# Substitutions in a nanobody against a DUF6968 domain-containing protein

A lysine projects from a helix of the target, a DUF6968 domain-containing protein, offering a binder both a charged tip and a long hydrocarbon stem. Every structure and outcome here reflects a computed view of the interface, with nothing measured at the bench.

Target: MPGSRFLSGSDAMIILTHRLRLQSPQGERAIEIAIHQPEPDDRCWTCAYSIGWPDRTRKSQAYGLDALQALVMALQKIGSEIYTSDHHRSGSLRAEGDERGYGFPVPQGLKDMVIGSDADLV

Starting nanobody: QVQLVESGGGSVQAGGSLRLSCVASGDTLSLQIVGWFRQAPGKEREGVAALATGDGTTYYADSVKGRFTVSLDNAKNTVYLQMNSLKPEDTALYYCAADLVFFPEVLFSRRYEYWGQGTQVTVSA

Predicted complex (target, then binder):
Amino acid sequence: MPGSRFLSGSDAMIILTHRLRLQSPQGERAIEIAIHQPEPDDRCWTCAYSIGWPDRTRKSQAYGLDALQALVMALQKIGSEIYTSDHHRSGSLRAEGDERGYGFPVPQGLKDMVIGSDADLV
Amino acid sequence: QVQLVESGGGSVQAGGSLRLSCVASGDTLSLQIVGWFRQAPGKEREGVAALATGDGTTYYADSVKGRFTVSLDNAKNTVYLQMNSLKPEDTALYYCAADLVFFPEVLFSRRYEYWGQGTQVTVSA
Repeated sequence: MPGSRFLSGSDAMIILTHRLRLQSPQGERAIEIAIHQPEPDDRCWTCAYSIGWPDRTRKSQAYGLDALQALVMALQKIGSEIYTSDHHRSGSLRAEGDERGYGFPVPQGLKDMVIGSDADLV
Repeated sequence: QVQLVESGGGSVQAGGSLRLSCVASGDTLSLQIVGWFRQAPGKEREGVAALATGDGTTYYADSVKGRFTVSLDNAKNTVYLQMNSLKPEDTALYYCAADLVFFPEVLFSRRYEYWGQGTQVTVSA
């Protein structure tokens, strides 16, 4: 069966939140990122997350063989979404300091794009 | 949002070849892995081949190694599956799938976020 019908992220407890700042014509806005407790899913684990973009809340999940791997994969997936977003490309998206990265690791294919302290994550 | 569309399926006699195409559209820069899966009637969907878009590394199921080749044309946002020396056992509906992350140990777990609708490959004896 094709399709990425995911478990509802609203059923799992949020274990982490993270905030980024977005410059827009109406001023600065907060972008809230929520990461949910990894949960068993059949023979693997899933870790749901959300990114509160201005025009749409993005909800998705990542998977792993255990809870830790699912969490690590979710962090990398969030990093991939951030670094490939128009908001990053335009320079409108910021972390809490000029020299700081967003705080998320990225997949190997995107490591050349990282800024600030994100370069120290592997 | 990413859309995936497969094409190139058809009927062929055993020993023949087919090339499948998977065209990606939308936010394609975010894709880190593109995989090919197949499902024969009455069987579970199984991974066939995959390509990591960042460095071009390819992965193959043991049953297709040496016969199938996956490749990427970045200019066309298209991933190909070249299928040679086809066998009746290769008859299946073939799906393209993609995700924003992958880990090699779960590469063929069918847990990709984006999927195409599939293209039928039929190999007659």

Numbering is sequential along each chain rather than by an antibody scheme, and residues belong to the nanobody unless marked as the target's. Initially, Asp99 and Glu113 of the CDR3 loop form salt bridges with target Lys77, while Leu100 and Val101 lie against it. Each variant is made from, and compared with, the best design so far, called the parent.

## Phenylalanine in place of Leu29; leucine in place of Asp99, Phe103 and Glu113

The effect of these substitutions on predicted binding is strongly detrimental, and the variant cannot be placed reliably. Leucine cannot replace either salt bridge to target Lys77, a plausible cause, although the other changes may contribute.

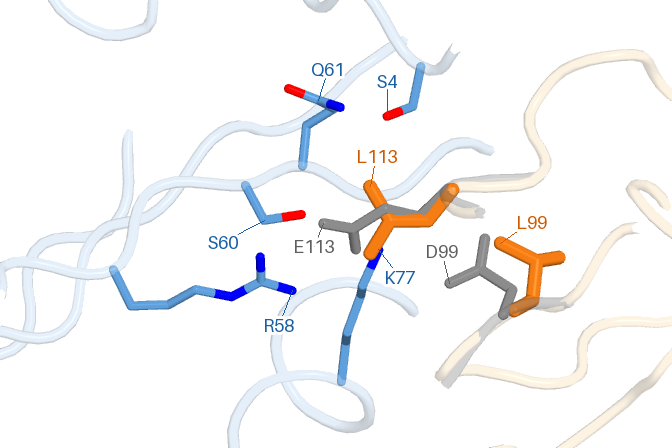
Leucines 99 and 113 overlaid on the parent's pose near target Arg58 and Lys77, with old side chains gray, new ones orange and target residues blue. In every panel, a dashed line is a polar contact in that particular model; the description keeps to bonds found in a majority of the models.

## Aspartate in place of Ser30, proline of Val101, tyrosine of Arg111, arginine of Glu113

The predicted change in binding is a large decrease, with no dependable pose. Arginine at 113 would face target Arg58 and Lys77, probably turning attraction into repulsion.

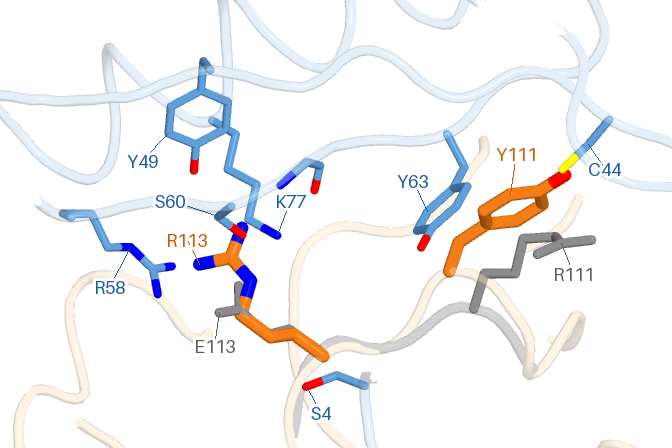
Arg113 and Tyr111 overlaid on the parent's pose near target Arg58, Tyr63 and Lys77.

## Valine in place of Phe102, isoleucine of Arg111

With this pair, predicted binding improves, and the variant becomes the parent. Ile111 gives up arginine's salt bridges to target Asp41 and Asp42 but stays against target Tyr63. Position 102 still only grazes target Met73.

The benefit may be indirect: the Leu100 backbone gains a hydrogen bond to target Ser80, and Phe103 trades target Gln69 for the strand residues Ala62 and Tyr63. Neither substitution can be credited alone.

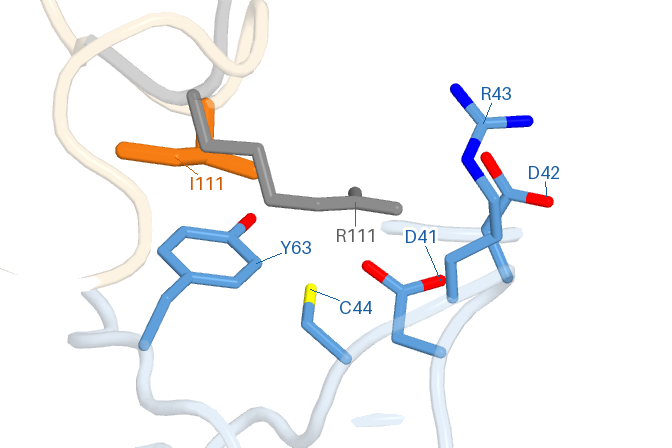
Isoleucine in place of Arg111, with target Asp41, Asp42 and Tyr63.

## Methionine in place of Ile111, aspartate of Glu113

The effect on modelled binding is strongly detrimental. Methionine still meets target Tyr63, but the shorter acid loses target Arg58 and Ser60, keeping only Lys77. The recent gains at Leu100 and Phe103 also vanish, and new contacts from Phe108 and Arg110 apparently fail to compensate.

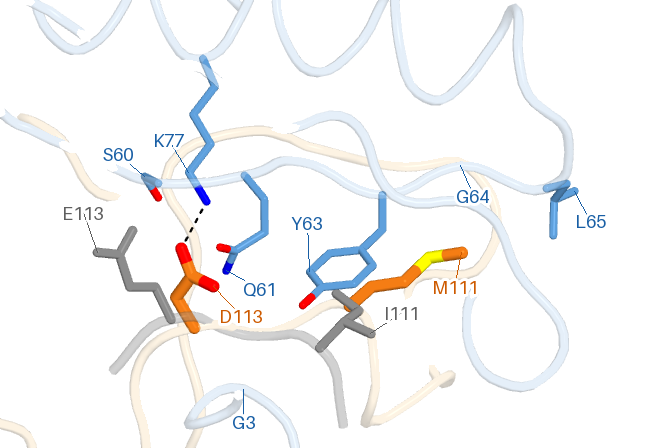
Asp113 and Met111, with target Ser60, Tyr63 and Lys77.

## Alanine in place of Ser30, isoleucine of Leu31, glycine of Glu105, lysine of Ile111

The computed change in binding is an increase, and all four substitutions pass into the new parent. Lys111 restores a salt bridge to target Asp41 while resting against target Cys44 and Tyr63, as suits a charged tip on a nonpolar stem. In CDR1, Ala30 keeps contact with target Thr84 and adds a backbone hydrogen bond to target Ser80. Elsewhere, Tyr114 gains a hydrogen bond to target Arg58.

Gly105 surrenders glutamate's hydrogen bond to target Gln69, and position 31 makes no lasting contact before or after. The individual contributions remain unresolved.

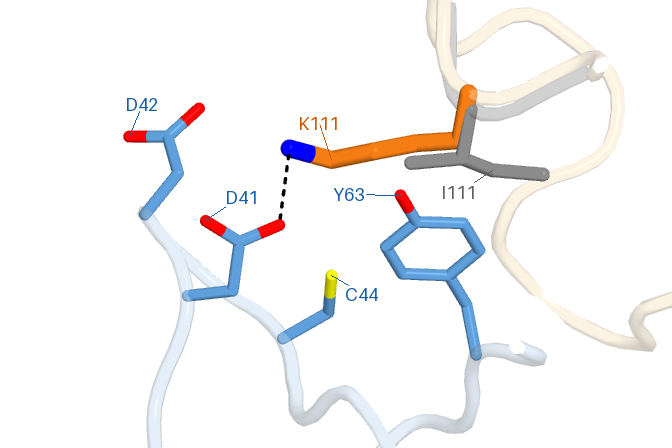
Lysine in place of Ile111, with target Asp41, Cys44 and Tyr63.

## Threonine in place of Pro104, isoleucine of Lys111, histidine of Glu113, aspartate of Tyr114

With these changes, predicted binding weakens sharply and the pose becomes uncertain. Isoleucine at 111 is tolerated in an earlier parent, so suspicion falls more on removing Glu113 and Tyr114, both partners of target Arg58.

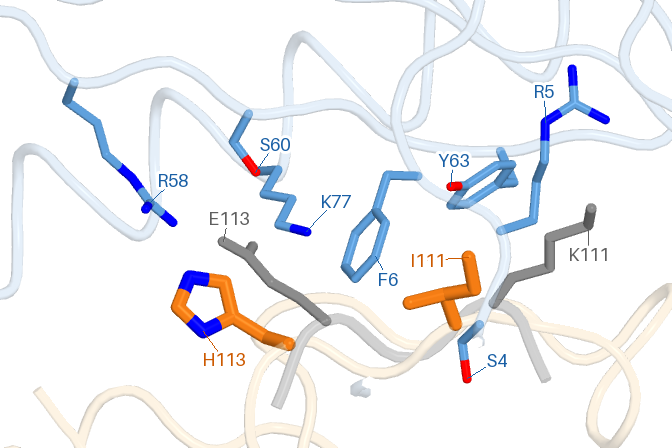
His113 and Ile111, with target Arg58, Tyr63 and Lys77.

## Tyrosine in place of Ala30, valine of Phe103, arginine of Gly105 and Lys111

The expected effect on binding is strongly detrimental. Arg111 reproduces lysine's contacts and Arg105 meets target Leu65, so the cause probably lies elsewhere. Tyr30 loses the backbone bond to target Ser80, its neighbors Leu29 and Gln32 lose packing, and the smaller Val103 no longer reaches target Ala62.

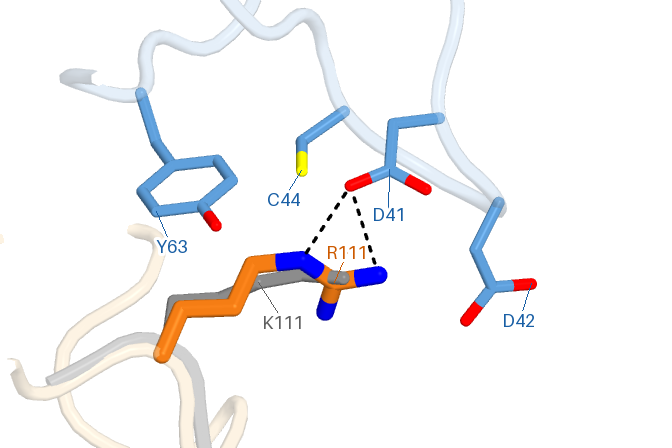
Arginine in place of Lys111, with target Asp41, Cys44 and Tyr63.

## Alanine in place of Leu29, asparagine of Gly54, methionine of Phe103, glutamine of Tyr114

Predicted binding shows a large decrease. Met103 keeps phenylalanine's partners, and Asn54 in CDR2 settles against target Gly109. However, Ala29 lacks leucine's packing with target Thr84 and Met113, Gln114 drops the bond to target Arg58, and Ala30 loses its bond to target Ser80. These losses plausibly dominate.

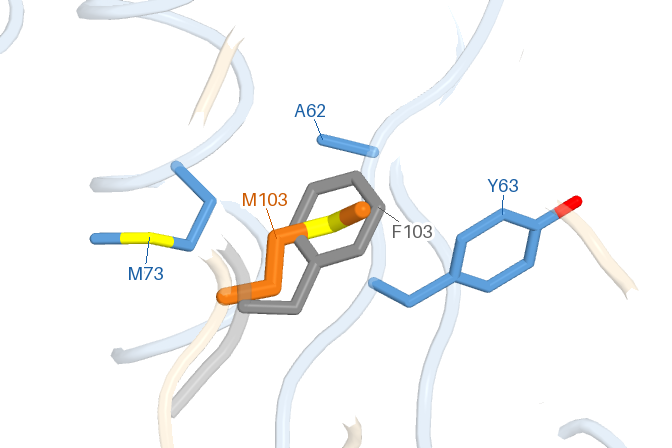
Methionine in place of Phe103, with target Ala62, Tyr63 and Met73.

## Glycine in place of Ala30 and Asp99, glutamine of Leu100, leucine of Gly105

With this set, modelled binding weakens greatly, and no reliable arrangement emerges. Target Lys77 is deprived of an acidic partner and a nonpolar neighbor, and the new glycines may loosen both loops.

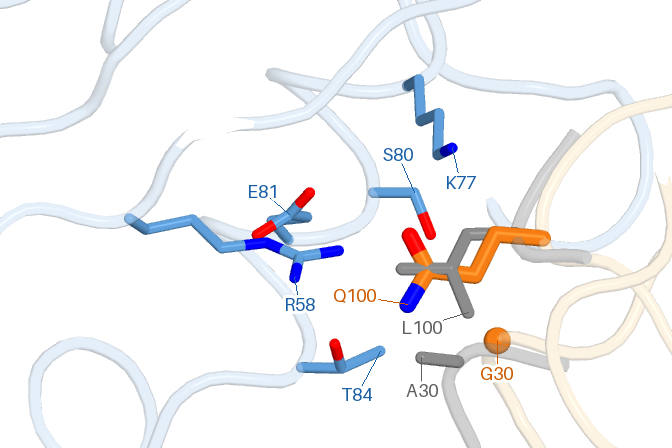
Gln100 and Gly30, with target Lys77, Ser80 and Thr84.

## Leucine in place of Ala30, asparagine of Gly54 and Phe103, glycine of Glu113

The effect on computed binding is severely detrimental, leaving the pose in doubt. Likely costs include losing the carboxylate that bridges target Arg58 and Lys77, and offering polar asparagine to target Ala62, Tyr63 and Met73.

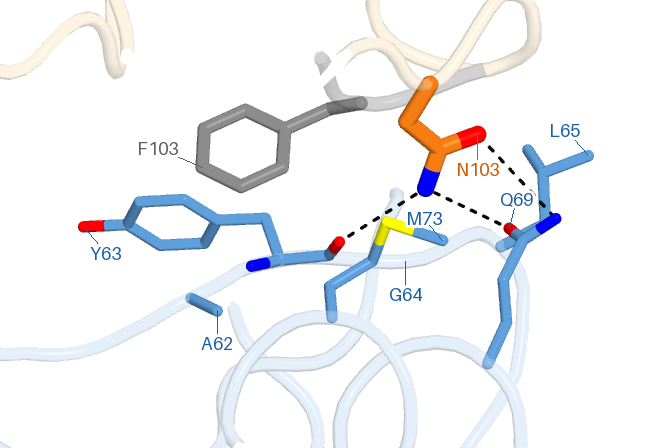
Asparagine in place of Phe103, with target Ala62, Tyr63 and Met73.

## Tryptophan in place of Phe103, glutamate of Pro104

Predicted binding shows essentially no change, and the parent is retained. The larger ring keeps target Tyr63 and Met73, exchanging target Ala62 for Cys44, Gly64 and Leu65. Position 104 moves from target Met73 to Leu65, and Leu100 loses its backbone bond to target Ser80. Gains and losses appear to cancel.

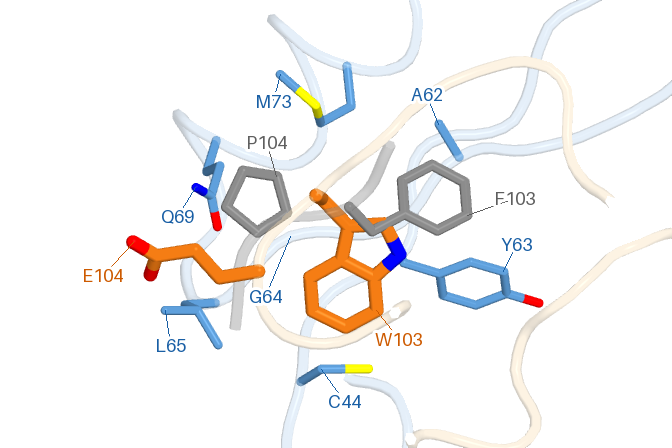
Trp103 and Glu104, with target Tyr63, Leu65 and Met73.

## Isoleucine in place of Leu29, alanine of Gly105, arginine of Lys111, aspartate of Glu113

With these substitutions, predicted binding weakens. Arg111 retains the bridge to target Asp41, and this time Asp113 keeps glutamate's partners, although it sits near the like charge of target Glu81. Ile29 only brushes the surface, and both backbone bonds to target Ser80 disappear, which may explain the decline.

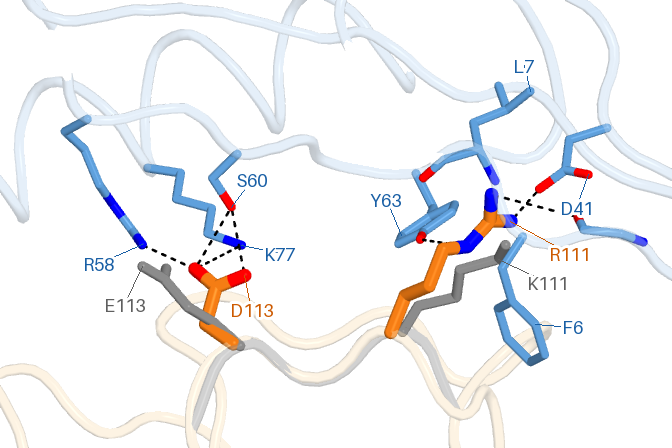
Arg111 and Asp113 near target Asp41, Arg58 and Lys77, with the parent overlaid on the new pose.

## Leucine in place of Val101 and Pro104, tyrosine of Gly105, aspartate of Glu113

The modelled effect on binding is detrimental. Leu101 picks up target Met73 as position 104 releases it, Tyr105 meets target Leu65, and Asp113 keeps its salt bridges. The cost may lie in CDR1, where Leu29 loses its packing and Ala30 its backbone bond.

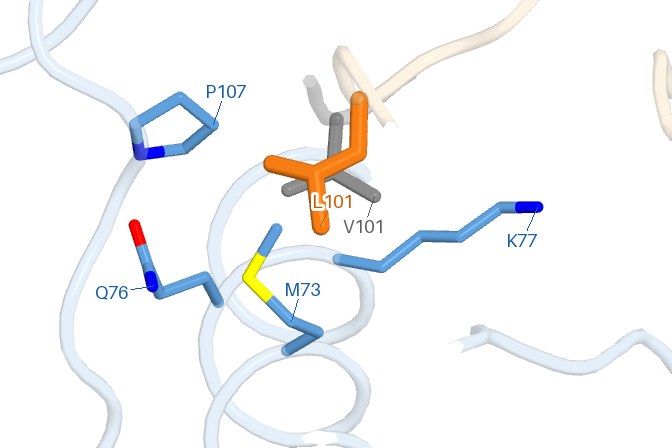
Leucine in place of Val101, with target Met73, Gln76, Lys77 and Pro107.

## Proline in place of Gly54, tyrosine of Asp99, arginine of Val101, serine of Pro104

The expected change in binding is a steep decrease, without a trustworthy pose. Removing an acid while adding a positive charge beside target Lys77 is probably unfavorable.

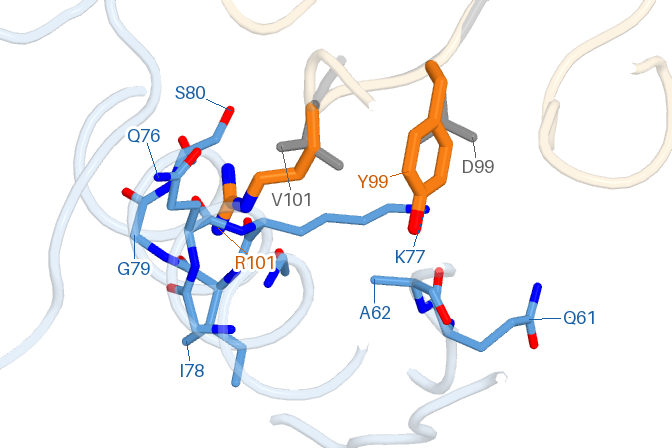
Arg101 and Tyr99 overlaid on the parent's pose near target Met73, Gln76 and Lys77.

## Aspartate in place of Leu29, arginine of Gln32 and Tyr114, tyrosine of Asp99

With this combination, computed binding weakens sharply, and the nanobody's placement is unresolved. Besides sacrificing the Asp99 salt bridge, the variant would bring charges near nonpolar target Leu110 and Met113, and an arginine near target Arg58. Any of these could contribute.

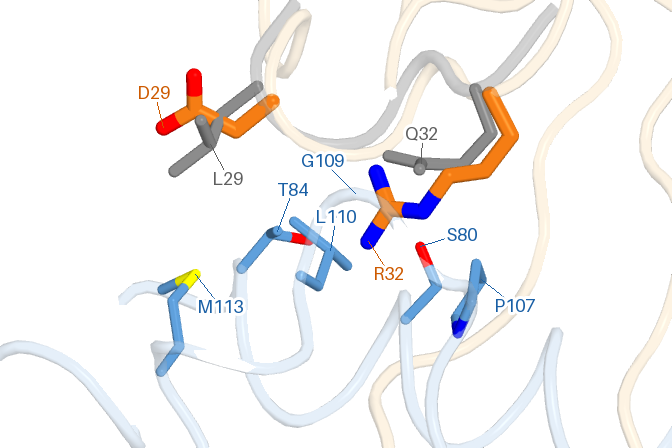
Arg32 and Asp29 overlaid on the parent's pose near target Thr84, Leu110 and Met113.

## Valine in place of Ala30, threonine of Val101

The effect on predicted binding is strongly detrimental. Val30 stays against target Thr84 but loses the backbone bond to target Ser80, perhaps through added bulk. Threonine resembles valine in shape but is polar, and it keeps target Lys77 while losing target Gln76 and Pro107. Tyr114 also loses its hydrogen bond.

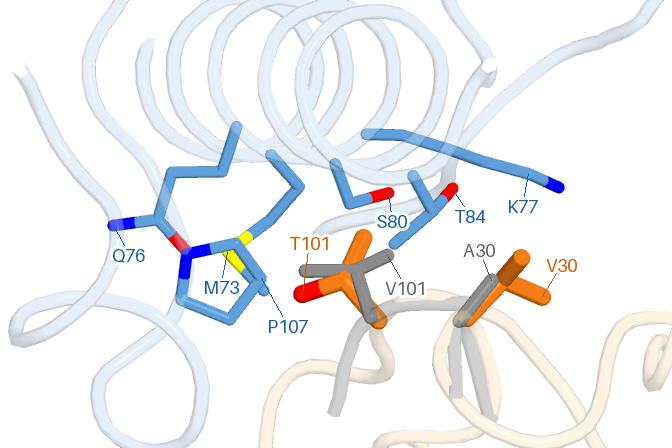
Thr101 and Val30, with target Gln76, Lys77, Ser80 and Thr84.

## Lysine in place of Gly54, serine of Asp99 and Leu100, tryptophan of Lys111

Modelled binding shows a large decrease, and the pose is unreliable. Neutral residues at 99 and 111 cannot form the salt bridges to target Lys77 and Asp41, and serine lacks leucine's nonpolar surface, so several losses probably combine.

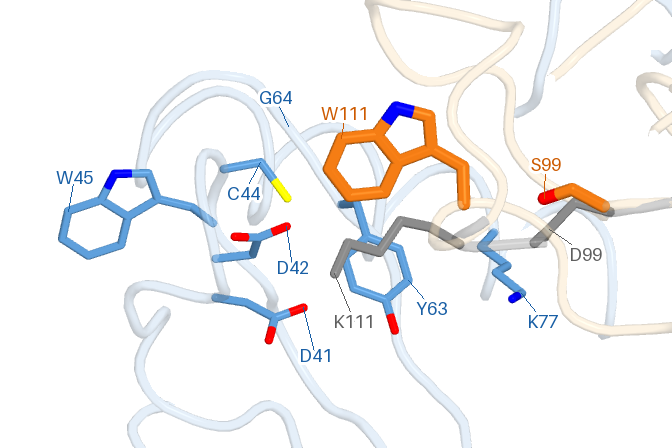
Trp111 and Ser99 overlaid on the parent's pose near target Asp41, Tyr63 and Lys77.

## What the target asks of a binder

The best design carries Ala30, Ile31, Val102, Gly105 and Lys111. It is predicted to bind better than the starting nanobody, with a confidently modelled interface.

Final nanobody: QVQLVESGGGSVQAGGSLRLSCVASGDTLAIQIVGWFRQAPGKEREGVAALATGDGTTYYADSVKGRFTVSLDNAKNTVYLQMNSLKPEDTALYYCAADLVVFPGVLFSRKYEYWGQGTQVTVSA

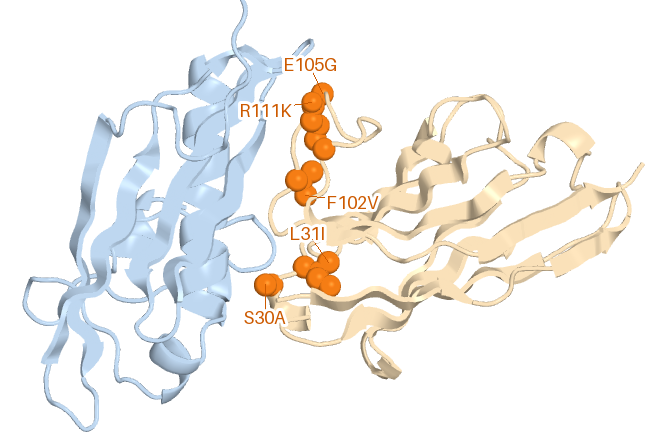
The final complex, with the target pale blue, the nanobody pale orange and side chains that differ from the start as orange spheres.

The predictions favor surrounding target Lys77 with acids and nonpolar side chains: aspartate at 99, glutamate at 113, leucine at 100 and valine at 101. Glu113 and Tyr114 also engage target Arg58. Position 103 suits an aromatic ring against target Tyr63 and Met73, while lysine at 111 combines packing with a bridge to target Asp41. In CDR1, the favored arrangement has leucine at 29, glutamine at 32 and a small alanine at 30, whose backbone joins that of Leu100 in bonding to target Ser80.

Because the substitutions come in groups, these preferences are inferences. The predictions argue against removing either acid, shortening Glu113, enlarging position 30, or putting polar side chains at 29, 100 and 101.